The target is a DUF1292 domain-containing protein from Paenibacillus.

Target sequence: MADFSVENIVWTQVLRETFGESVELEDEDGRIEVYDIAAEFEVDGQGYAILVQPDRSAEEYEVLRIVKESDGSLKLATVDDDEEWENVSELYDELTFPEGDED

Starting nanobody sequence: EVQLVESGGGLVQPGRSLTLSCAASGFTVSNKDTGWYRQAPGKQRELVAAIFRRIFAYADSVKGRFTISRDNAKNSIYLQMNSLRPEDTALYYCALSDGRYLALSEDDYKYWGQGTQVTVSS

Co-folded model of the target and the binder:
């Protein structure tokens, strides 16, 4: 029972509606980099955004969590847990480059 | 008591630059969700730019032209506005939330300044 599976996705555009097609992130060196919003979705009620840089490898993306509060407000946070990040990245890889594997 | 005071607005020609400042008192701006909103006559107030920790976000209409920044030593936030256009004409507000997240709704910003007017006209 994979909680992070393609059939549990609800596509969203909350971040795009607020900030357009990109956001900026400050790296560990204090440099501010522009990231395009490649995807926004919810899986099992937890929202995520996938951020890519146009001039970088498709494997060099960032993930943000879109948090829905009980009062309906939306907030944006970093994904600091490595396991959560890995689960989201695997889901995104399936969405972007579905394997041609036969089941 | 938290107070936010904007300054730096004015009348400028298209293509020129302005720097808006927001001085905060009664509260420390570090590690807080801070942002700039604007309201043109007859329109709803809209987000221009926001900063929280390492996350910087801009309305699509100002990307590449405006830069938000924070100076913790002066307890202030700034908006550098370059390549100004007539559609940037508005009353600009500084806003502060005490949450641990970048808020996507203006209703989450608890503290607001009185605004500083920016008018871009030839």
């Amino acid at each position: 029972m994979a909680d992070f599976s393609v059939e549990n996705i609800v596509w969203t555009q909350v971040l795009r509606e607020t900030f357009g097609e990109s956001v900026e992130l400050e790296d560990e060196d204090g440099r501010i980099e522009v990231y395009d919003i490649a995807a926004e979705f919810e899986v099992d009620g937890q929202g995520y955004a996938i951020l890519v840089q146009p001039d970088r490898s498709a494997e060099e993306y960032e993930v943000l969590r879109i948090v829905k509060e009980s009062d309906g407000s939306l907030k944006l946070a970093t994904v600091d847990d490595d396991e959560e990040w890995e689960n989201v990245s695997e889901l995104y890889d399936e969405l972007t480059f579905p394997e041609g594997d036969e089941d | 008591e938290v107070q936010l005071v904007e300054s730096g607005g004015g009348l400028v020609q298209p293509g020129r630059s302005l720097t808006l400042s927001c001085a905060a008192s009664g509260f420390t701006v570090s590690n807080k969700d801070t942002g700039w909103y604007r309201q043109a006559p007859g329109k709803q107030r809209e987000l221009v730019a926001a900063i929280f920790r390492r996350i910087f976000a801009y309305a699509d209409s100002v990307k590449g032209r405006f830069t938000i920044s924070r100076d913790n030593a002066k307890n202030s936030i700034y908006l550098q506005m370059n390549s100004l256009r007539p559609e940037d004409t508005a009353l600009y507000y500084c806003a502060l939330s005490d949450g641990r997240y970048l808020a996507l709704s203006e209703d989450d910003y608890k503290y607001w300044g009185q605004g500083t007017q920016v008018t871009v006209s030839s």

All structures and outcomes described here are computed predictions, and none has been tested by experiment.

## Mutant 1

What does I55H/F56M/S105K do to the starting nanobody?

It is predicted to be strongly deleterious, so the start remains the working design. In the binder's CDR2, I55 rests against target L25, while F56 lies on target E24 and I32 and forms a backbone hydrogen bond with E24. Binder S105, in CDR3, only grazes target L74. The mutant cannot be placed reliably on the target. A polar histidine may be a poor partner for L25, but any of the three replacements could be responsible.

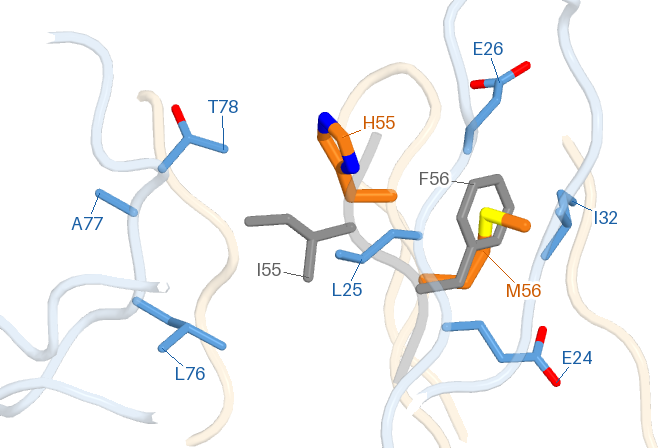
I55H/F56M is laid onto the earlier design's pose near target E24, L25 and I32, with old side chains gray, new ones orange and target residues blue. Throughout, dashed lines are the polar contacts of just the one model drawn; the text follows the consensus of the predictions, so the two can differ.

## Mutant 2

How does A103N, in CDR3, fare?

It ranks better and becomes the working design. Binder A103 hardly reaches target L74 and K75, whereas the longer, polar asparagine settles against K75, a plausible source of the gain. Elsewhere, binder F52 picks up target L76 and A77, and binder R53 meets target T78. Binder Y58 loses its packing against target E24, and binder K63 loses a hydrogen bond to target S22.

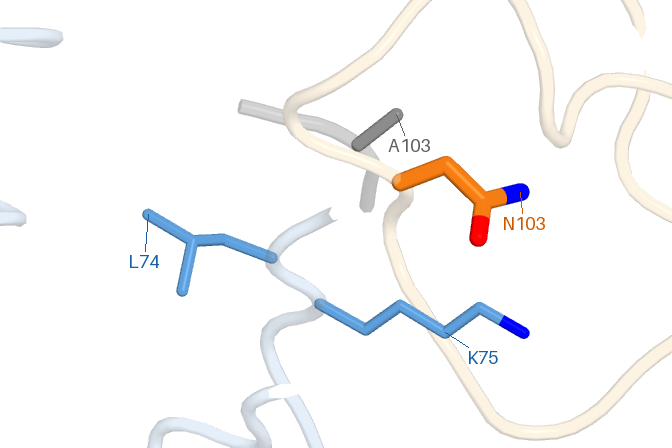
A103N is shown beside target L74 and K75.

## Mutant 3

What happens with F56I, in CDR2?

This replacement is expected to reduce affinity and is set aside. Isoleucine keeps the backbone hydrogen bond to target E24 and still lies against E24 and I32, but it lacks the phenylalanine's contact with target E26. Nearby contacts also shift: binder F52 and R53 let go of the target's L76 to T78 stretch, while binder R54 and I55 gain contacts there. The smaller side chain may cover the target strand less well.

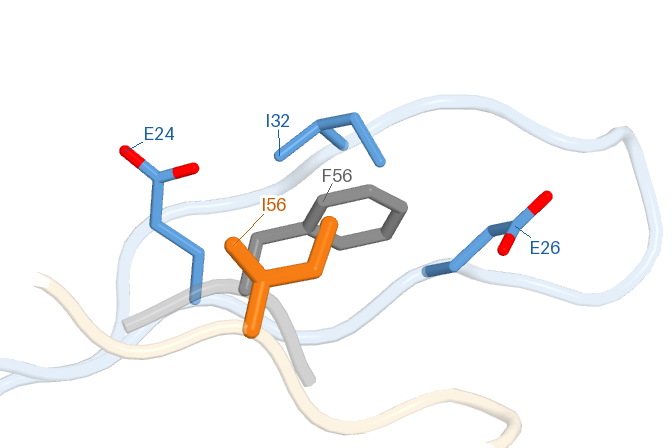
F56I is shown with target E24, E26 and I32.

## Mutant 4

And what of the pair F56I/A57V?

The pair is predicted to be beneficial, and both replacements enter the working design. Binder I56 again gives up target E26, but V57 reaches target V23 as well as F19, which alanine already touches. Binder R53 trades target T78 for a salt bridge with D80, binder R54 gains T78 and a hydrogen bond to the E26 backbone, and binder F52 leaves L76 and A77.

Since F56I alone ranks worse, A57V makes the difference here, probably by filling more of the hydrophobic space beside target F19 and V23.

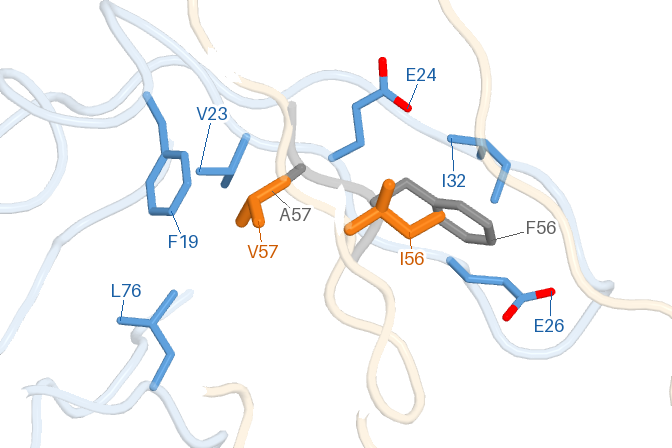
F56I/A57V is shown with target F19, V23, E24, E26 and I32.

## Mutant 5

What is the effect of T34L, in CDR1?

The mutant ranks worse, and threonine stays. Neither side chain has a lasting contact with the target, so the contacts do not explain the loss. The bulkier leucine might disturb the nanobody's own packing.

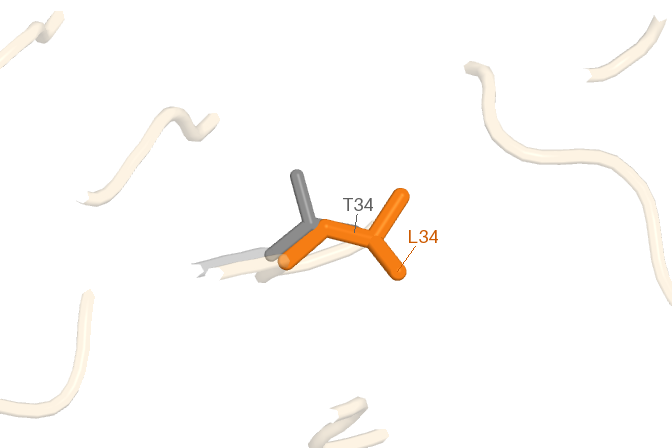
T34L is shown with no target residue close enough to be drawn.

## Mutant 6

How does E106A, in CDR3, compare with the working design?

It is predicted to be neutral and is not adopted. Binder position 106 has no consistent target partner as either glutamate or alanine, which may be why removing the charge matters so little.

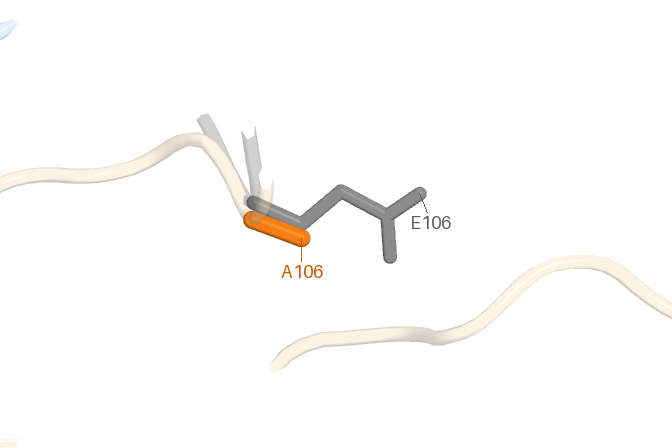
E106A is shown without target residues, as none lies near enough.

## Mutant 7

What comes of I55L/Y101R?

Predicted affinity falls sharply, and the working design is unchanged. Binder I55 now nestles among target L25, L64, L76, A77 and T78, while Y101 in CDR3 spreads over target V67, K75, L76 and A77. No trustworthy bound arrangement emerges for the mutant. Leucine branches differently and may fit less snugly, and arginine swaps an aromatic ring for a positive charge near target K75. Either or both could account for the loss.

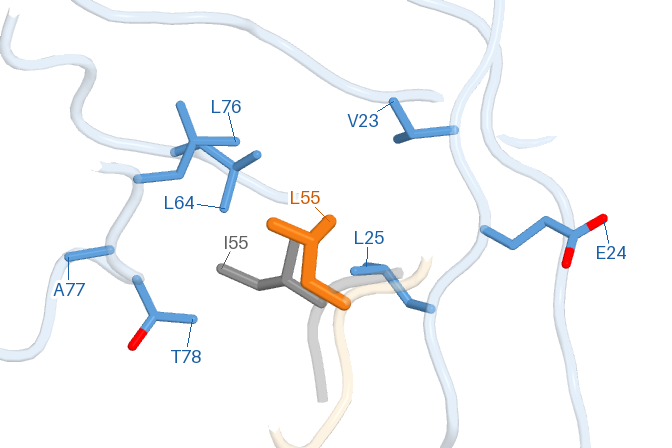
I55L is shown among target L25, L64, L76, A77 and T78.

## Mutant 8

Where does D33S/R53G/R54I rank?

It ranks better, and all three replacements are carried forward. Binder position 33, in CDR1, has no regular target contact before or after. In CDR2, G53 gives up the salt bridge to target D80 and only brushes E26. Binder I54 loses the salt bridge to target E62 and one hydrogen bond to E26, yet keeps the backbone pairing with E26 and the packing against L25, E26 and T78.

Meanwhile, binder S105 gains contact with target S73 and a hydrogen bond to the L74 backbone. Exposed salt bridges often contribute little, and glycine may let the loop settle differently, but no single replacement can be credited.

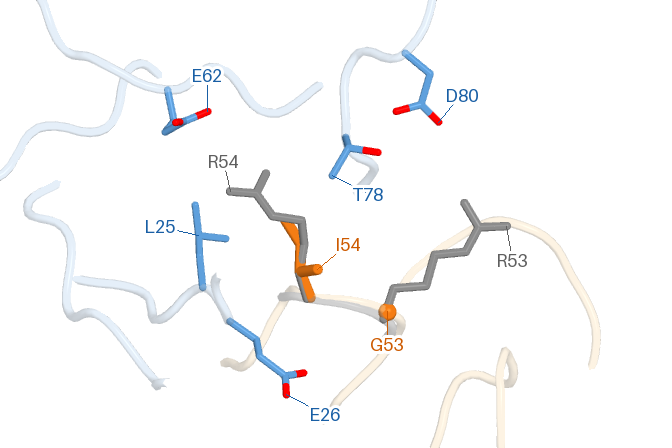
R53G/R54I is shown with target L25, E26, E62, T78 and D80.

## Mutant 9

What does N103E/L104V/D108S do in CDR3?

It is expected to leave affinity about the same and is not kept. Binder S108 loses the aspartate's salt bridge to target K75 and merely skims S73, but binder E103 forms a salt bridge to K75 in place of the asparagine's hydrogen bond. Binder V104 retains target F19 and L74, including the backbone bond to L74, while losing L76. Gains and losses may cancel, with the lysine simply changing acidic partners.

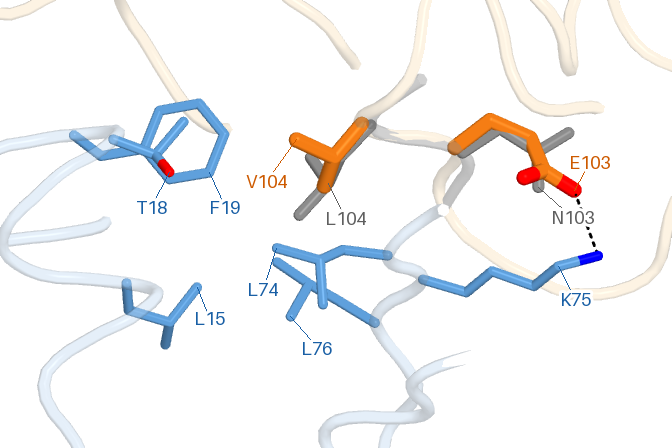
N103E/L104V is shown with target F19, L74, K75 and L76.

## Mutant 10

How does the design respond to Y101P/S105N/D108I?

The mutant ranks far worse and is dropped. In the working design, binder Y101 covers target V67 and K75 to A77, binder S105 bonds to the target L74 backbone, and binder D108 pairs with target K75. The mutant has no dependable modelled complex. Proline removes the aromatic ring and constrains the backbone, and isoleucine cannot form a salt bridge, so CDR3 may lose several supports at once.

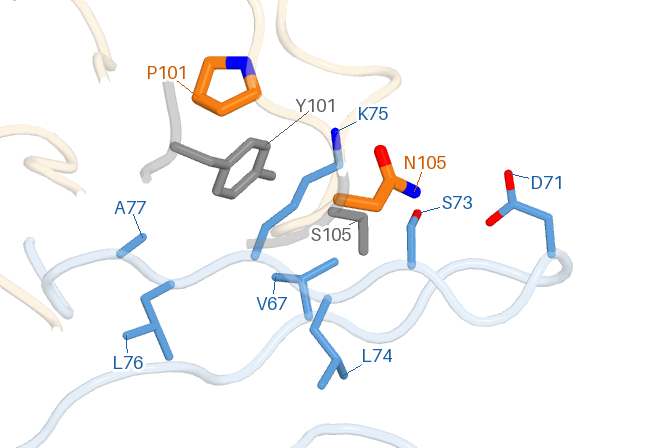
Y101P/S105N is laid onto the earlier design's pose near target V67 and S73 to A77.

## Mutant 11

What is predicted for I56N/S105D/D108L?

A large reduction in affinity is expected, so the working design stands. The mutant's position on the target is uncertain, leaving only the old contacts as a guide. Asparagine puts a polar group where binder I56 lies against target E24 and I32. Aspartate at binder position 105 cannot donate a side-chain hydrogen bond to the target L74 backbone, and leucine at 108 removes the charge that pairs with target K75. Their separate effects are unknown.

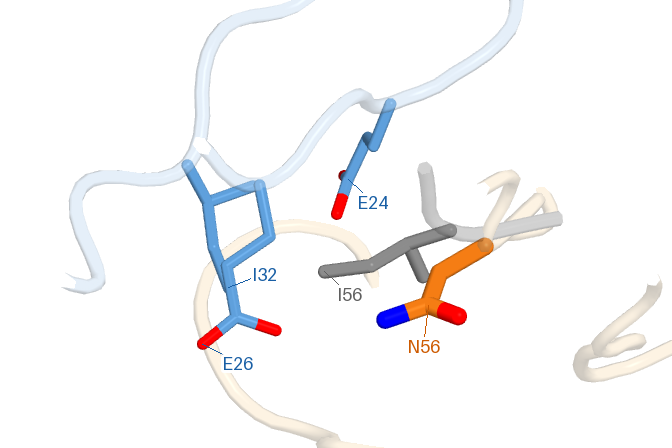
I56N is shown beside target E24, E26 and I32.

## Mutant 12

How does I56H/L102V/L104M turn out?

It is predicted to be highly deleterious and is discarded. Binder I56, L102 and L104 pair their backbones with target E24, L76 and L74, respectively, and together pack against those residues, I32 and F19. No convincing binding mode is found for the mutant. Backbone pairing needs close approach, which reshaped side chains might hinder even when they stay hydrophobic, though the histidine could equally be at fault.

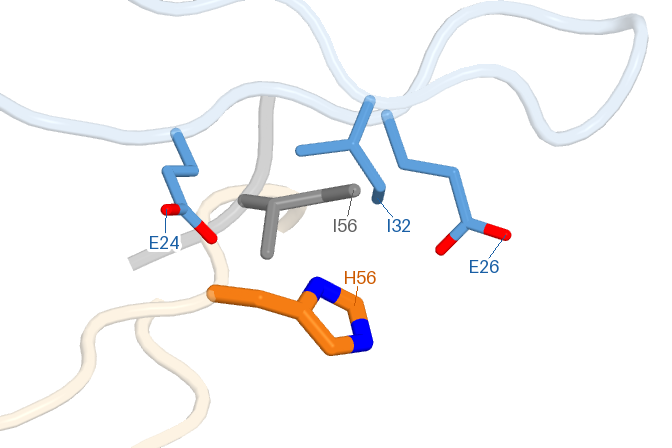
I56H is shown with target E24, E26 and I32.

## Mutant 13

What follows from I54R/S97A/R100E?

The mutant ranks about level with the working design, which is retained. Binder R54 recovers its salt bridge to target E62 and its extra hydrogen bond to the E26 backbone, with the same packing partners as isoleucine. In CDR3, position 97 stays off the interface, and E100 loses the arginine's faint contact with target A77. Position 54 seems to accept either side chain, although the other replacements could mask a difference.

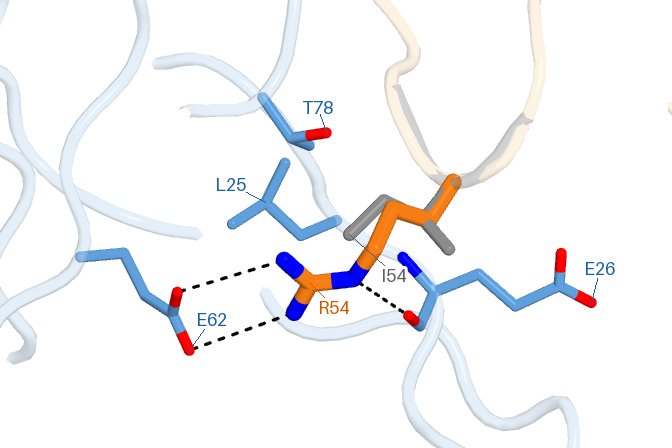
I54R is shown with target L25, E26, E62 and T78.

## Mutant 14

What does S97A do by itself?

It is predicted to be neutral, and serine remains. Neither residue engages the target steadily, so the hydroxyl appears dispensable. This also makes it less likely that S97A hides a large effect in the previous mutant.

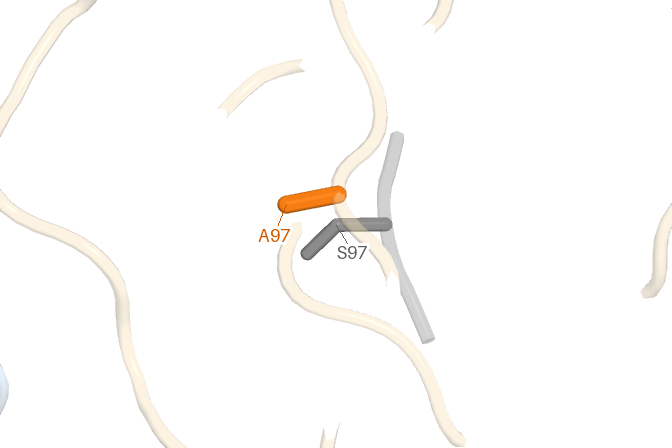
S97A is shown with no target residue within drawing range.

## Mutant 15

How does I55F/V57M, in CDR2, compare?

It ranks far worse and is not taken forward. Binder I55 sits in the largely hydrophobic patch around target L25, L64 and L76, and binder V57 meets target F19 and V23. Both replacements are hydrophobic but larger, and the mutant finds no well-defined placement. Crowding is a reasonable inference, though it cannot be pinned on either position.

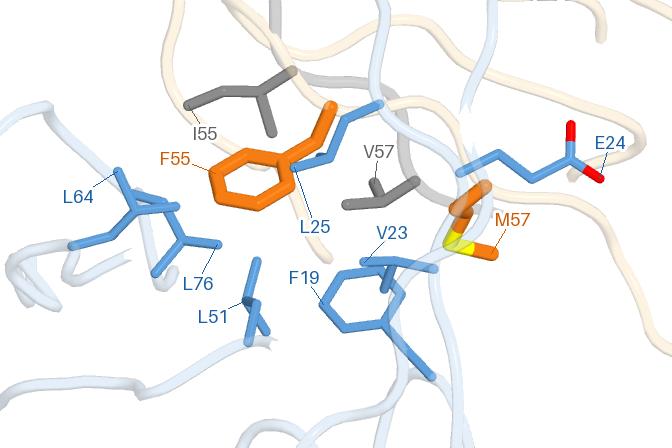
I55F/V57M is shown among target F19, V23, L25, L64 and L76.

## Mutant 16

What is the outcome of I56Q/Y101E?

The pair is expected to reduce affinity greatly and is rejected. Glutamine is more polar than the isoleucine that lies against target E24 and I32, and glutamate puts a charge where the tyrosine covers target V67, K75, L76 and A77. The new contacts cannot be modelled with confidence. Lost nonpolar packing plausibly outweighs any attraction between the glutamate and target K75.

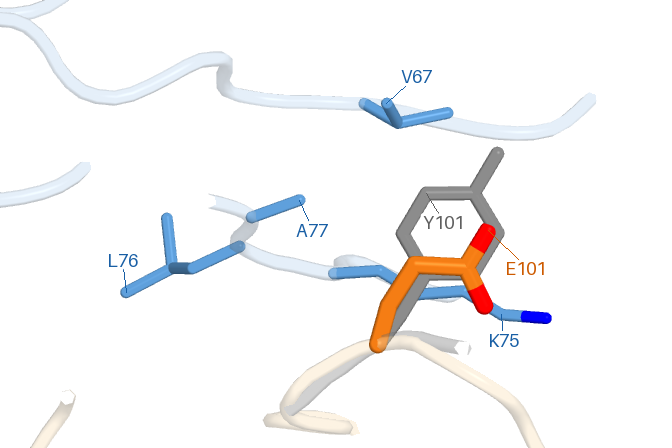
Y101E is shown with target V67, K75, L76 and A77.

## The final design

Which design ranks best overall?

Mutant 8 does, carrying D33S/R53G/R54I/F56I/A57V/A103N. It ranks far better than the start, and its interface is predicted with confidence.

Final sequence: EVQLVESGGGLVQPGRSLTLSCAASGFTVSNKSTGWYRQAPGKQRELVAAIFGIIIVYADSVKGRFTISRDNAKNSIYLQMNSLRPEDTALYYCALSDGRYLNLSEDDYKYWGQGTQVTVSS

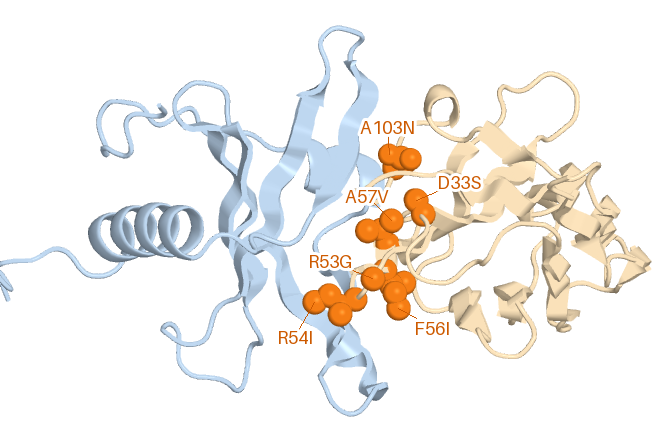
The final complex is shown with the target pale blue, the binder pale orange and the side chains that differ from the start as orange spheres.

## What the predictions favor

What does this target want from a binder?

The predictions favor backbone pairing along two target strands, supported by closely fitting hydrophobic side chains. In CDR2, binder positions 54 and 56 pair with target E26 and E24. Isoleucine at 55 suits the patch around target L25, L64 and L76, and valine at 57 reaches target F19 and V23. Isoleucine at 56 is favored together with that valine but not alone, while 54 appears to accept isoleucine or arginine.

In CDR3, binder L102 and L104 pair with target L76 and L74, and the aromatic Y101 covers target V67 and K75 to A77. Valine at 104 is tolerated in one combination. Asparagine is preferred to alanine at 103, beside target K75, and an acidic partner for that lysine seems acceptable at either 108 or 103.

The predictions disfavor combinations that reshape binder I55, enlarge 55 and 57 together, make 56 polar or remove the ring at 101, although none of these changes is tested alone. Leucine at 34 is also disfavored despite lying off the interface, and salt bridges to target E62 and D80 appear unnecessary.